# Side-chain changes in a minibinder against a Burkholderiaceae serine/threonine protein kinase

The surface that the binder covers combines loops, short stretches of strand and one face of a helix, mixing aromatic and aliphatic side chains with charged ones. It belongs to a serine/threonine protein kinase from Burkholderiaceae, and the sequence shown may be a single domain.

Target sequence: MSDNIVWVADVEATLEEAPRLAHRGFSWLVQEAIAQTVPGHGTSAYDVPVYRPGINAAAWSVQVCDDLRQCGVEVRVGRTVFYSCPGPISVRCRHCGTTHDQDVPWGNAVSAWYDNEADDSLTCPTCSRRERVIDWTFLELDWAFGNLGFGFHNWSIADRLSEELGQVLGHRMKIAYQHY

The 69-residue minibinder meets this surface with its first and second helices.

Starting design: MTNDEKREEFFELAEELFKKVFKENKNLTPEEKEEYRRKIDKITFFVDFAGEATEEQIEALRELIKEVQ

Co-folded model of the target and the binder:
Amino acid sequence: MSDNIVWVADVEATLEEAPRLAHRGFSWLVQEAIAQTVPGHGTSAYDVPVYRPGINAAAWSVQVCDDLRQCGVEVRVGRTVFYSCPGPISVRCRHCGTTHDQDVPWGNAVSAWYDNEADDSLTCPTCSRRERVIDWTFLELDWAFGNLGFGFHNWSIADRLSEELGQVLGHRMKIAYQHY
Amino acid sequence: MTNDEKREEFFELAEELFKKVFKENKNLTPEEKEEYRRKIDKITFFVDFAGEATEEQIEALRELIKEVQ
Repeated sequence: MSDNIVWVADVEATLEEAPRLAHRGFSWLVQEAIAQTVPGHGTSAYDVPVYRPGINAAAWSVQVCDDLRQCGVEVRVGRTVFYSCPGPISVRCRHCGTTHDQDVPWGNAVSAWYDNEADDSLTCPTCSRRERVIDWTFLELDWAFGNLGFGFHNWSIADRLSEELGQVLGHRMKIAYQHY
Repeated sequence: MTNDEKREEFFELAEELFKKVFKENKNLTPEEKEEYRRKIDKITFFVDFAGEATEEQIEALRELIKEVQ
């Protein structure tokens, strides 16, 4: 069941605009021959198509996976926590830089964000400042919170891919590394 | 049950539920599948990070499996 996904997440897209931006981003991937419209033989765990790499995939990669049948790109439209896993989680306050774990209810704040609740904030026990959970830093590898993501399965994409995709969408993109 | 046994049971149930909802069920609408995805993700979220599964989380998965049949 082990699989590696590099998520390029749009952290600005609203849920309402995400389908249009998904189409725009995926169309750009196809236009640049990074991806194909042809799905691979498998699907994601959620039965979502994983589209095959295109002929230019290597030019946008640090390393292409050993089995190209395992490589592909999935498009996630929907409210999603793109988390890096697994291990003990700590969170860093953006104001004072102090790292916390069990002394802040970060899990409850993540759930509140996921449920689109009005209050998804954490108060830093050290400096007393309050910030939304999405504005804290998850350690050792940060998380992304969003409504749109491009998941590159077993595919070590080059930094410029995420940068160019951000230019295409007009939004800030964030990388999350998911390992199953 | 030991913690390792609970984790193993949990992941077996989660895999069964994923398969039932996303691979085998032909009658769920896309909206219903998205709702199950949210329910499953909320249950599984902390097990991935705590490294432990609770009896409550295991039972929650069993109830969802029963529901989707």

All structures and effects on binding described here are predicted by computation, and none is measured. Each step mutates the parent, meaning the best design so far, and is compared with it.

## Step 1: R37E

The predicted effect of R37E is negative. In the parent, R37 on helix 2 lies against target Y46 and R76. Glutamate might seem a better neighbour for a target arginine, but the variant has no reliable modelled pose, so its contacts cannot explain the result. The parent stays.

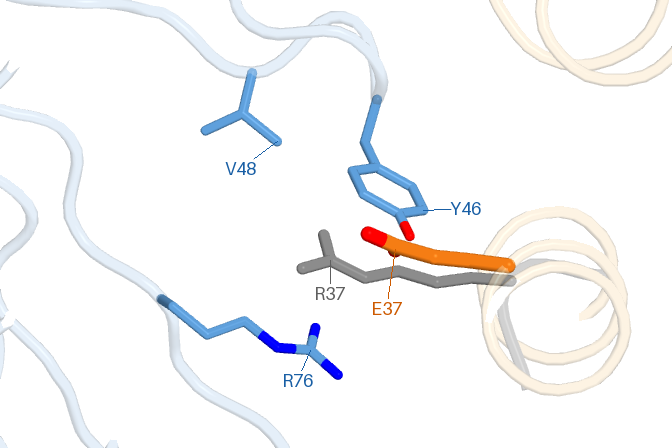
R37E laid onto the parent's pose, with the old side chain gray, the new one orange, and target Y46, V48 and R76 blue. In every panel, a dashed line is a polar contact in that particular model; the text counts only contacts that most of the models share.

## Step 2: F22A, R38H and D41K

Together, F22A, R38H and D41K have a negative predicted effect and are dropped. The parent's F22 touches target Y46, its R38 touches target Y114, and its D41 hydrogen-bonds to both tyrosines. The variant cannot be placed with confidence, and the cost cannot be assigned to any one mutation.

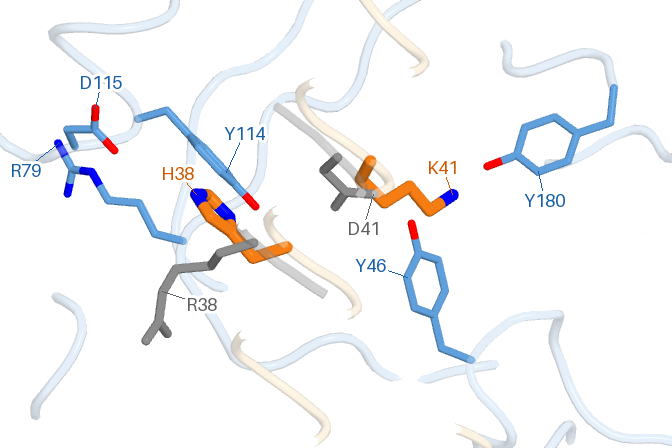
D41K and R38H laid onto the parent's pose, near target Y46, R79, Y114 and D115.

## Step 3: F49I

F49I has a strongly positive predicted effect and is carried forward. On helix 2, the phenylalanine contacts target Y83, I89, W106 and W143, whereas isoleucine keeps only W143. Elsewhere, binder K42 gains a hydrogen bond to target S111, and binder E34 and R38 reach target G78 and R79, although helix 1 loses contacts. The smaller side chain may let helix 2 settle better.

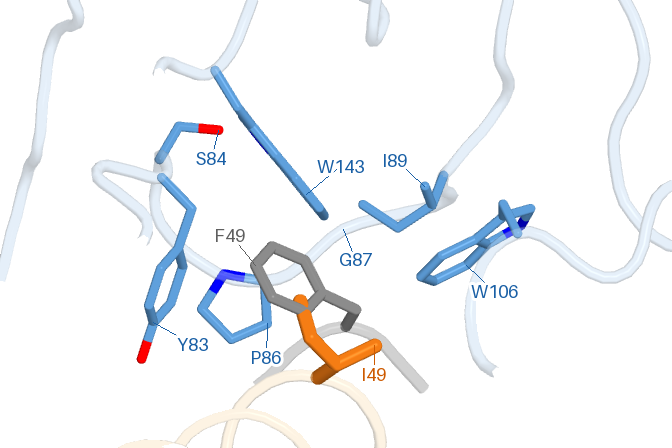
F49I among target Y83, I89, W106 and W143.

## Step 4: F46D

For F46D, the predicted effect is strongly negative, and the parent is retained. Binder F46 rests on G107 and S111 of the target helix, while aspartate only grazes S111. Binder F45 also loses target Y114. In this parent, the ring plausibly helps hold helix 2 against the target helix.

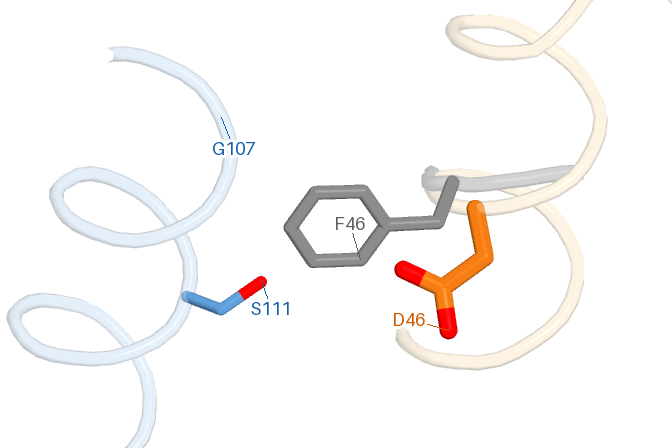
F46D beside target G107 and S111.

## Step 5: R37F and F45M

Pairing R37F with F45M gives a negative predicted effect, so neither is kept. Binder F37 still touches target Y46 but lacks the arginine's hydrogen bond to the target R79 backbone. Binder M45 retains the phenylalanine's partners, target Y83, V110, Y114 and W143, and adds V81. This points tentatively to R37F, though the pair is not separated.

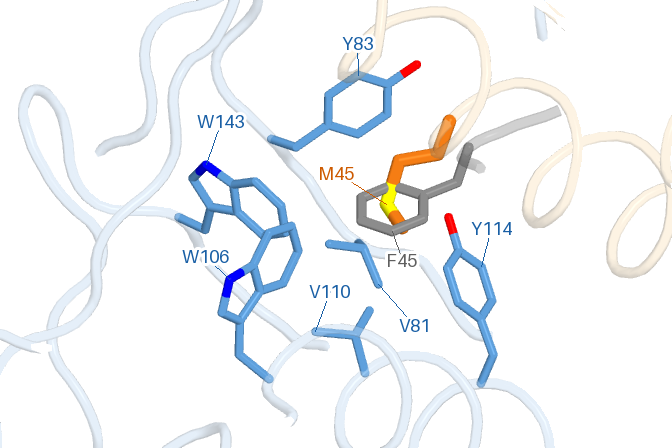
F45M among target V81, Y83, V110, Y114 and W143.

## Step 6: D41Y

The predicted effect of D41Y is strongly negative, and aspartate stays. The parent's D41, on helix 2, hydrogen-bonds to target Y46. No dependable pose emerges for the variant, but a bulky ring may fit poorly where a small acid meets the tyrosine.

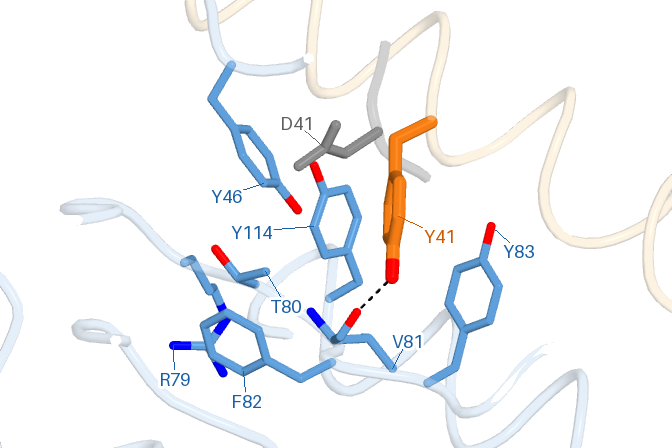
D41Y with target Y46, R79, Y83 and Y114.

## Step 7: F45K and I49V

F45K with I49V is strongly negative in its predicted effect and is discarded. The parent's F45 and I49 both touch target W143, within a largely nonpolar patch. Burying a lysine there is probably costly, but the variant's placement is uncertain and the shorter valine may also contribute.

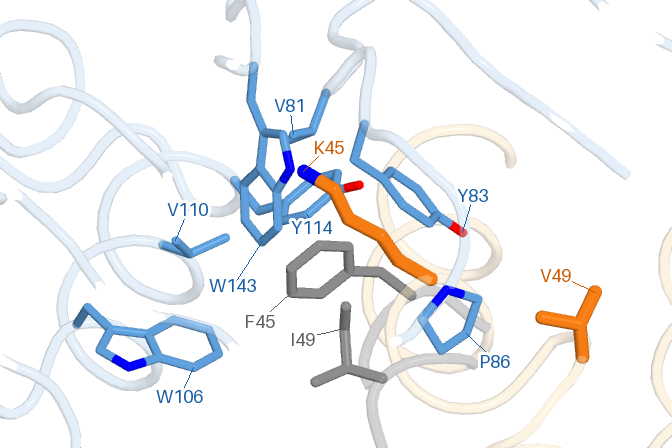
F45K and I49V laid onto the parent's pose, near target Y83, V110, Y114 and W143.

## Step 8: F11M and F45L

A positive predicted effect follows from F11M and F45L, and both enter the parent. Position 11 on helix 1 makes no lasting target contact with either side chain. Binder L45 keeps target Y83, Y114 and W143 and exchanges V110 for V81, while binder F46 picks up target V110. Leucine may fit the patch more comfortably, although an indirect contribution from F11M remains possible.

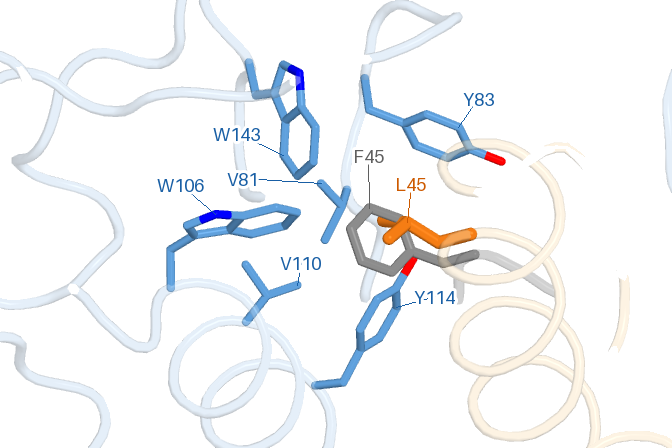
F45L among target V81, Y83, V110, Y114 and W143.

## Step 9: F18L, T44I and F46D

Combined, F18L, T44I and F46D have a positive predicted effect, and all are carried forward. Binder L18 keeps target Y46 but releases D47, and binder I44, like the threonine, only brushes target Y83. Binder D46 again gives up the ring's packing on the target helix, while binder K23 regains hydrogen bonds to target T43 and the S44 backbone.

F46D alone is strongly unfavourable in step 4, so its cost appears to be altered or outweighed by the other changes, which now include L45. The contacts do not show how.

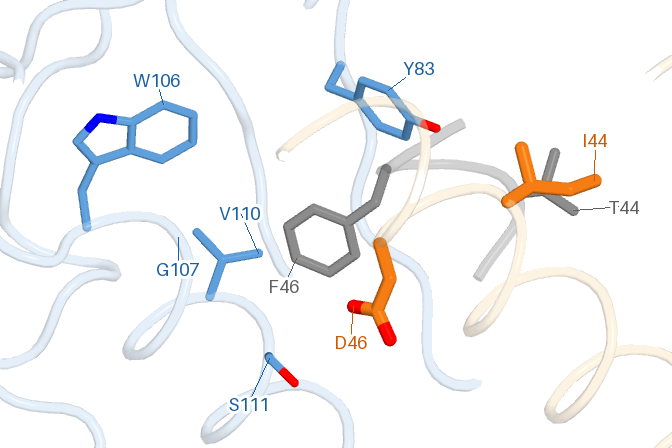
F46D and T44I with target Y83, G107, V110 and S111.

## Step 10: F22D and E34F

The predicted effect of F22D with E34F is strongly negative, leaving the parent unchanged. Binder F22 lies against target Y46, whereas D22 meets target D47, and neighbouring binder K23 loses its hydrogen bonds. Binder F34 rests on target G78, which the glutamate only skims. Trading aromatic packing for adjacent acids is a plausible cause, though E34F may share the cost.

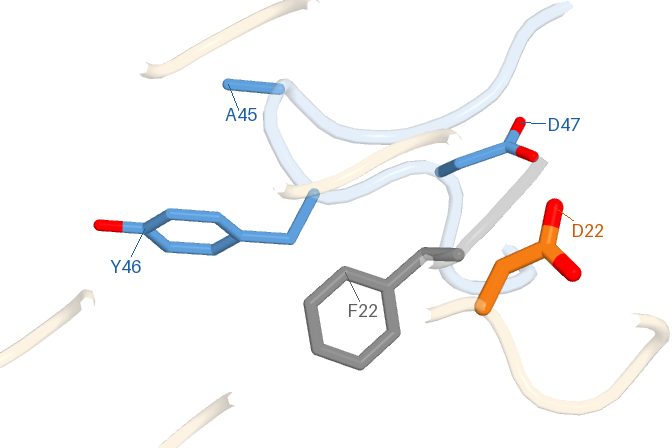
F22D beside target A45, Y46 and D47.

## Step 11: D41E

D41E has an essentially neutral predicted effect and is not adopted. Glutamate preserves the hydrogen bond and packing with target Y46, adding a hydrogen bond to target Y114 and a salt bridge with target R76. These bring no evident advantage, suggesting that either acid serves here.

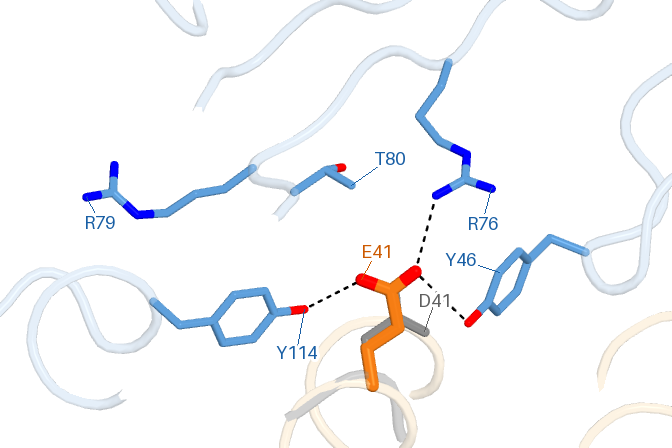
D41E with target Y46, R76 and Y114.

## Step 12: K23R, K42Y and L45I

With K23R, K42Y and L45I, the predicted effect is strongly negative, and none is retained. In the parent, K23 hydrogen-bonds to the target loop at T43 and S44, K42 bonds to target S111 and forms a salt bridge with D115, and L45 occupies the nonpolar patch. Tyrosine cannot supply that salt bridge, but without a trustworthy pose or separate variants the cause remains open.

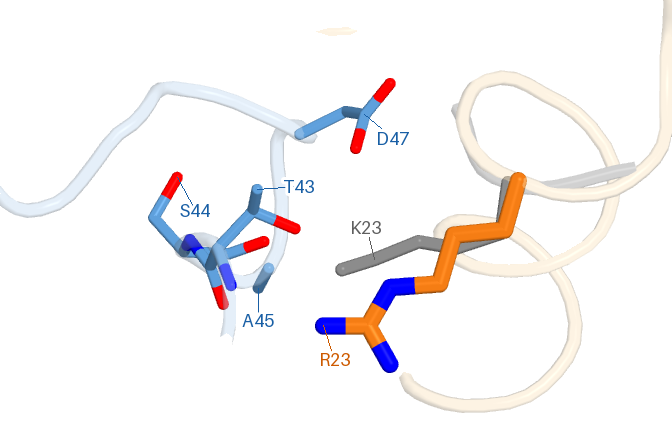
K23R laid onto the parent's pose, near target T43, S44, A45 and D47.

## Step 13: E34V

The predicted effect of E34V is negligible, so the parent stands. Binder E34 lightly touches target V77, G78 and R79, and valine makes no persistent contact. Binder R37 loses its hydrogen bond to the target R79 backbone while gaining packing on target R76, which suggests that this bond is replaceable.

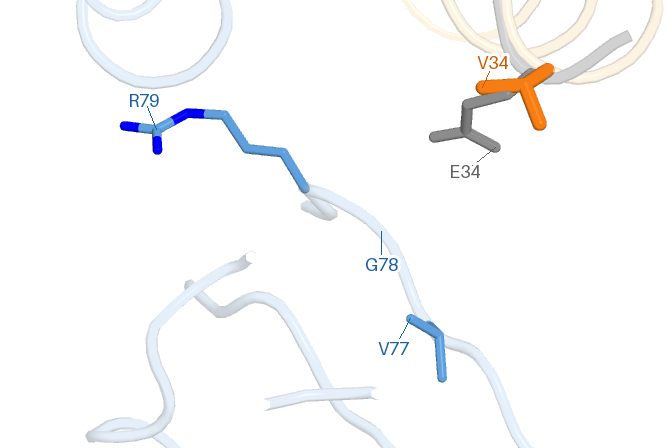
E34V beside target V77, G78 and R79.

## Step 14: K23P

K23P produces a negative predicted effect and is set aside. The lysine on helix 1 hydrogen-bonds to target T43 and the S44 backbone and lies along A45 and D47, whereas proline scarcely reaches D47. Lost loop contacts may account for this, as may proline's tendency to distort helices.

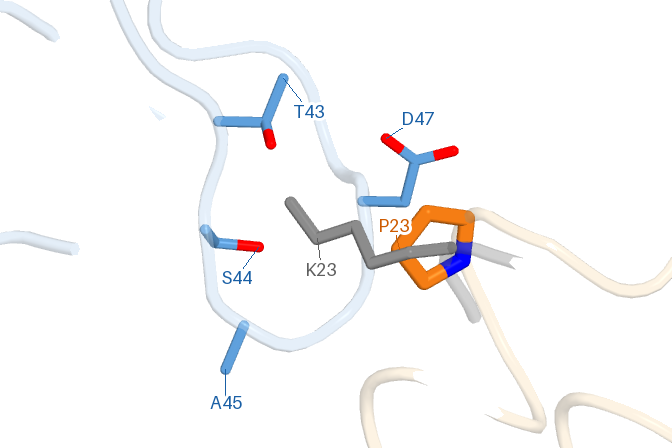
K23P beside target T43, S44, A45 and D47.

## Step 15: R37N

For R37N the predicted effect is negative, and arginine remains. Asparagine still touches target Y46, but the hydrogen bond to the target R79 backbone disappears, as does binder R38's packing on R79. Step 13 tolerates those same losses, so they are an incomplete explanation. Arginine's long reach across this surface may matter more than any particular bond.

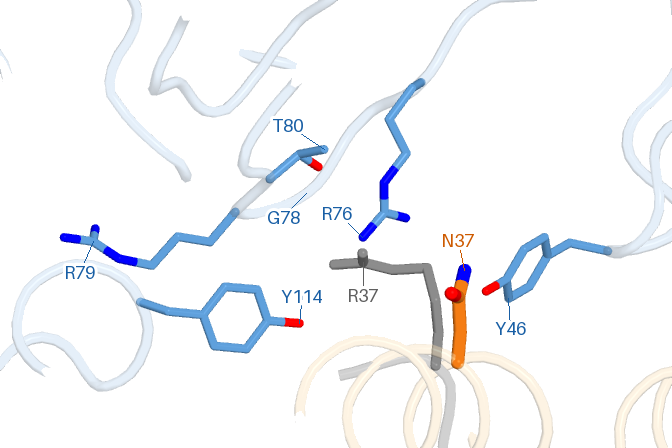
R37N with target Y46, R76, G78 and R79.

## Step 16: E8K, K23A and D48H

E8K, K23A and D48H jointly have a negative predicted effect and are not kept. Binder position 8 has no stable target contact before or after. Binder A23 touches target D47 but loses the loop hydrogen bonds, while binder H48 keeps packing on target Y83 and reaches W143 but no longer hydrogen-bonds to Y83. Either polar loss could contribute.

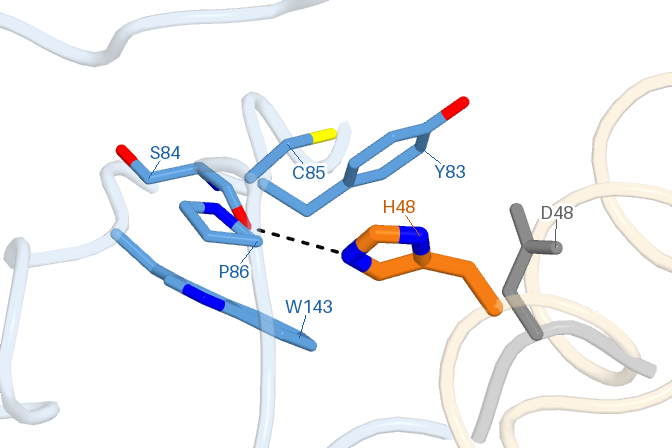
D48H near target Y83, P86 and W143.

## Step 17: R7I

R7I is about neutral in its predicted effect, and the parent is kept. Neither side chain at this helix 1 position steadily contacts the target, consistent with a site outside the interface.

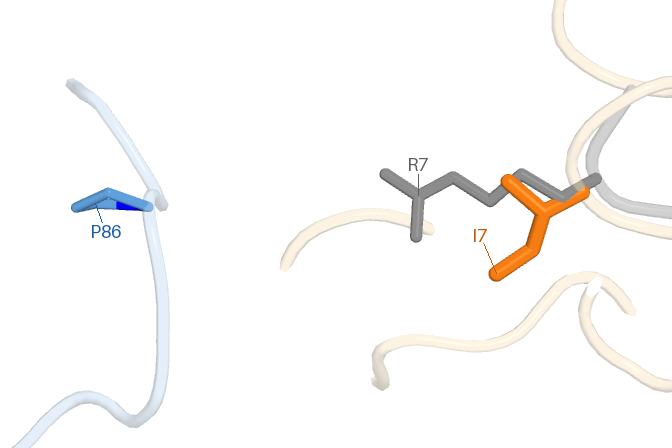
R7I with target P86.

## The resulting design: F11M, F18L, T44I, F45L, F46D and F49I

The best design is the one formed in step 9. Relative to the start, the combined predicted effect of its mutations is strongly positive, and its interface is modelled with confidence.

Final design: MTNDEKREEFMELAEELLKKVFKENKNLTPEEKEEYRRKIDKIILDVDIAGEATEEQIEALRELIKEVQ

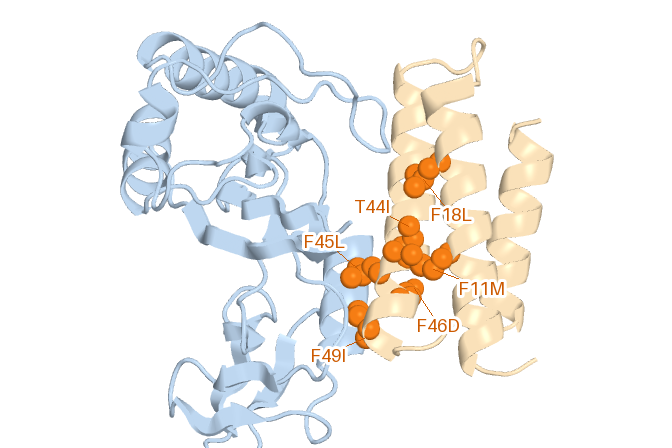
The whole final complex, with the target pale blue, the binder pale orange and side chains that differ from the start as orange spheres.

## What the target wants from a binder

On helix 1, the predictions favor nonpolar side chains at 18 and 22 against target Y46, with lysine at 23 reaching target T43 and S44. On helix 2, they favor arginine at 37, despite the nearby target R76, and either acid at 41 to hydrogen-bond with target Y46. The favored design also keeps binder K42 against target S111 and D115, and binder D48 against target Y83, though neither is varied alone.

For the patch around target Y83, W106, V110 and Y114, the predictions favor medium-sized aliphatic side chains: isoleucine over phenylalanine at binder position 49 and, less certainly, leucine at 45. Binder position 46 depends on context, while 7 and 34 tolerate the single substitutions tried.

The predictions disfavor glutamate or asparagine at binder position 37, tyrosine at 41 and proline at 23. On the weaker evidence of combined mutations, they also argue against an acid at 22 and lysine at 41 or 45. Additional contacts alone do not assure stronger predicted binding.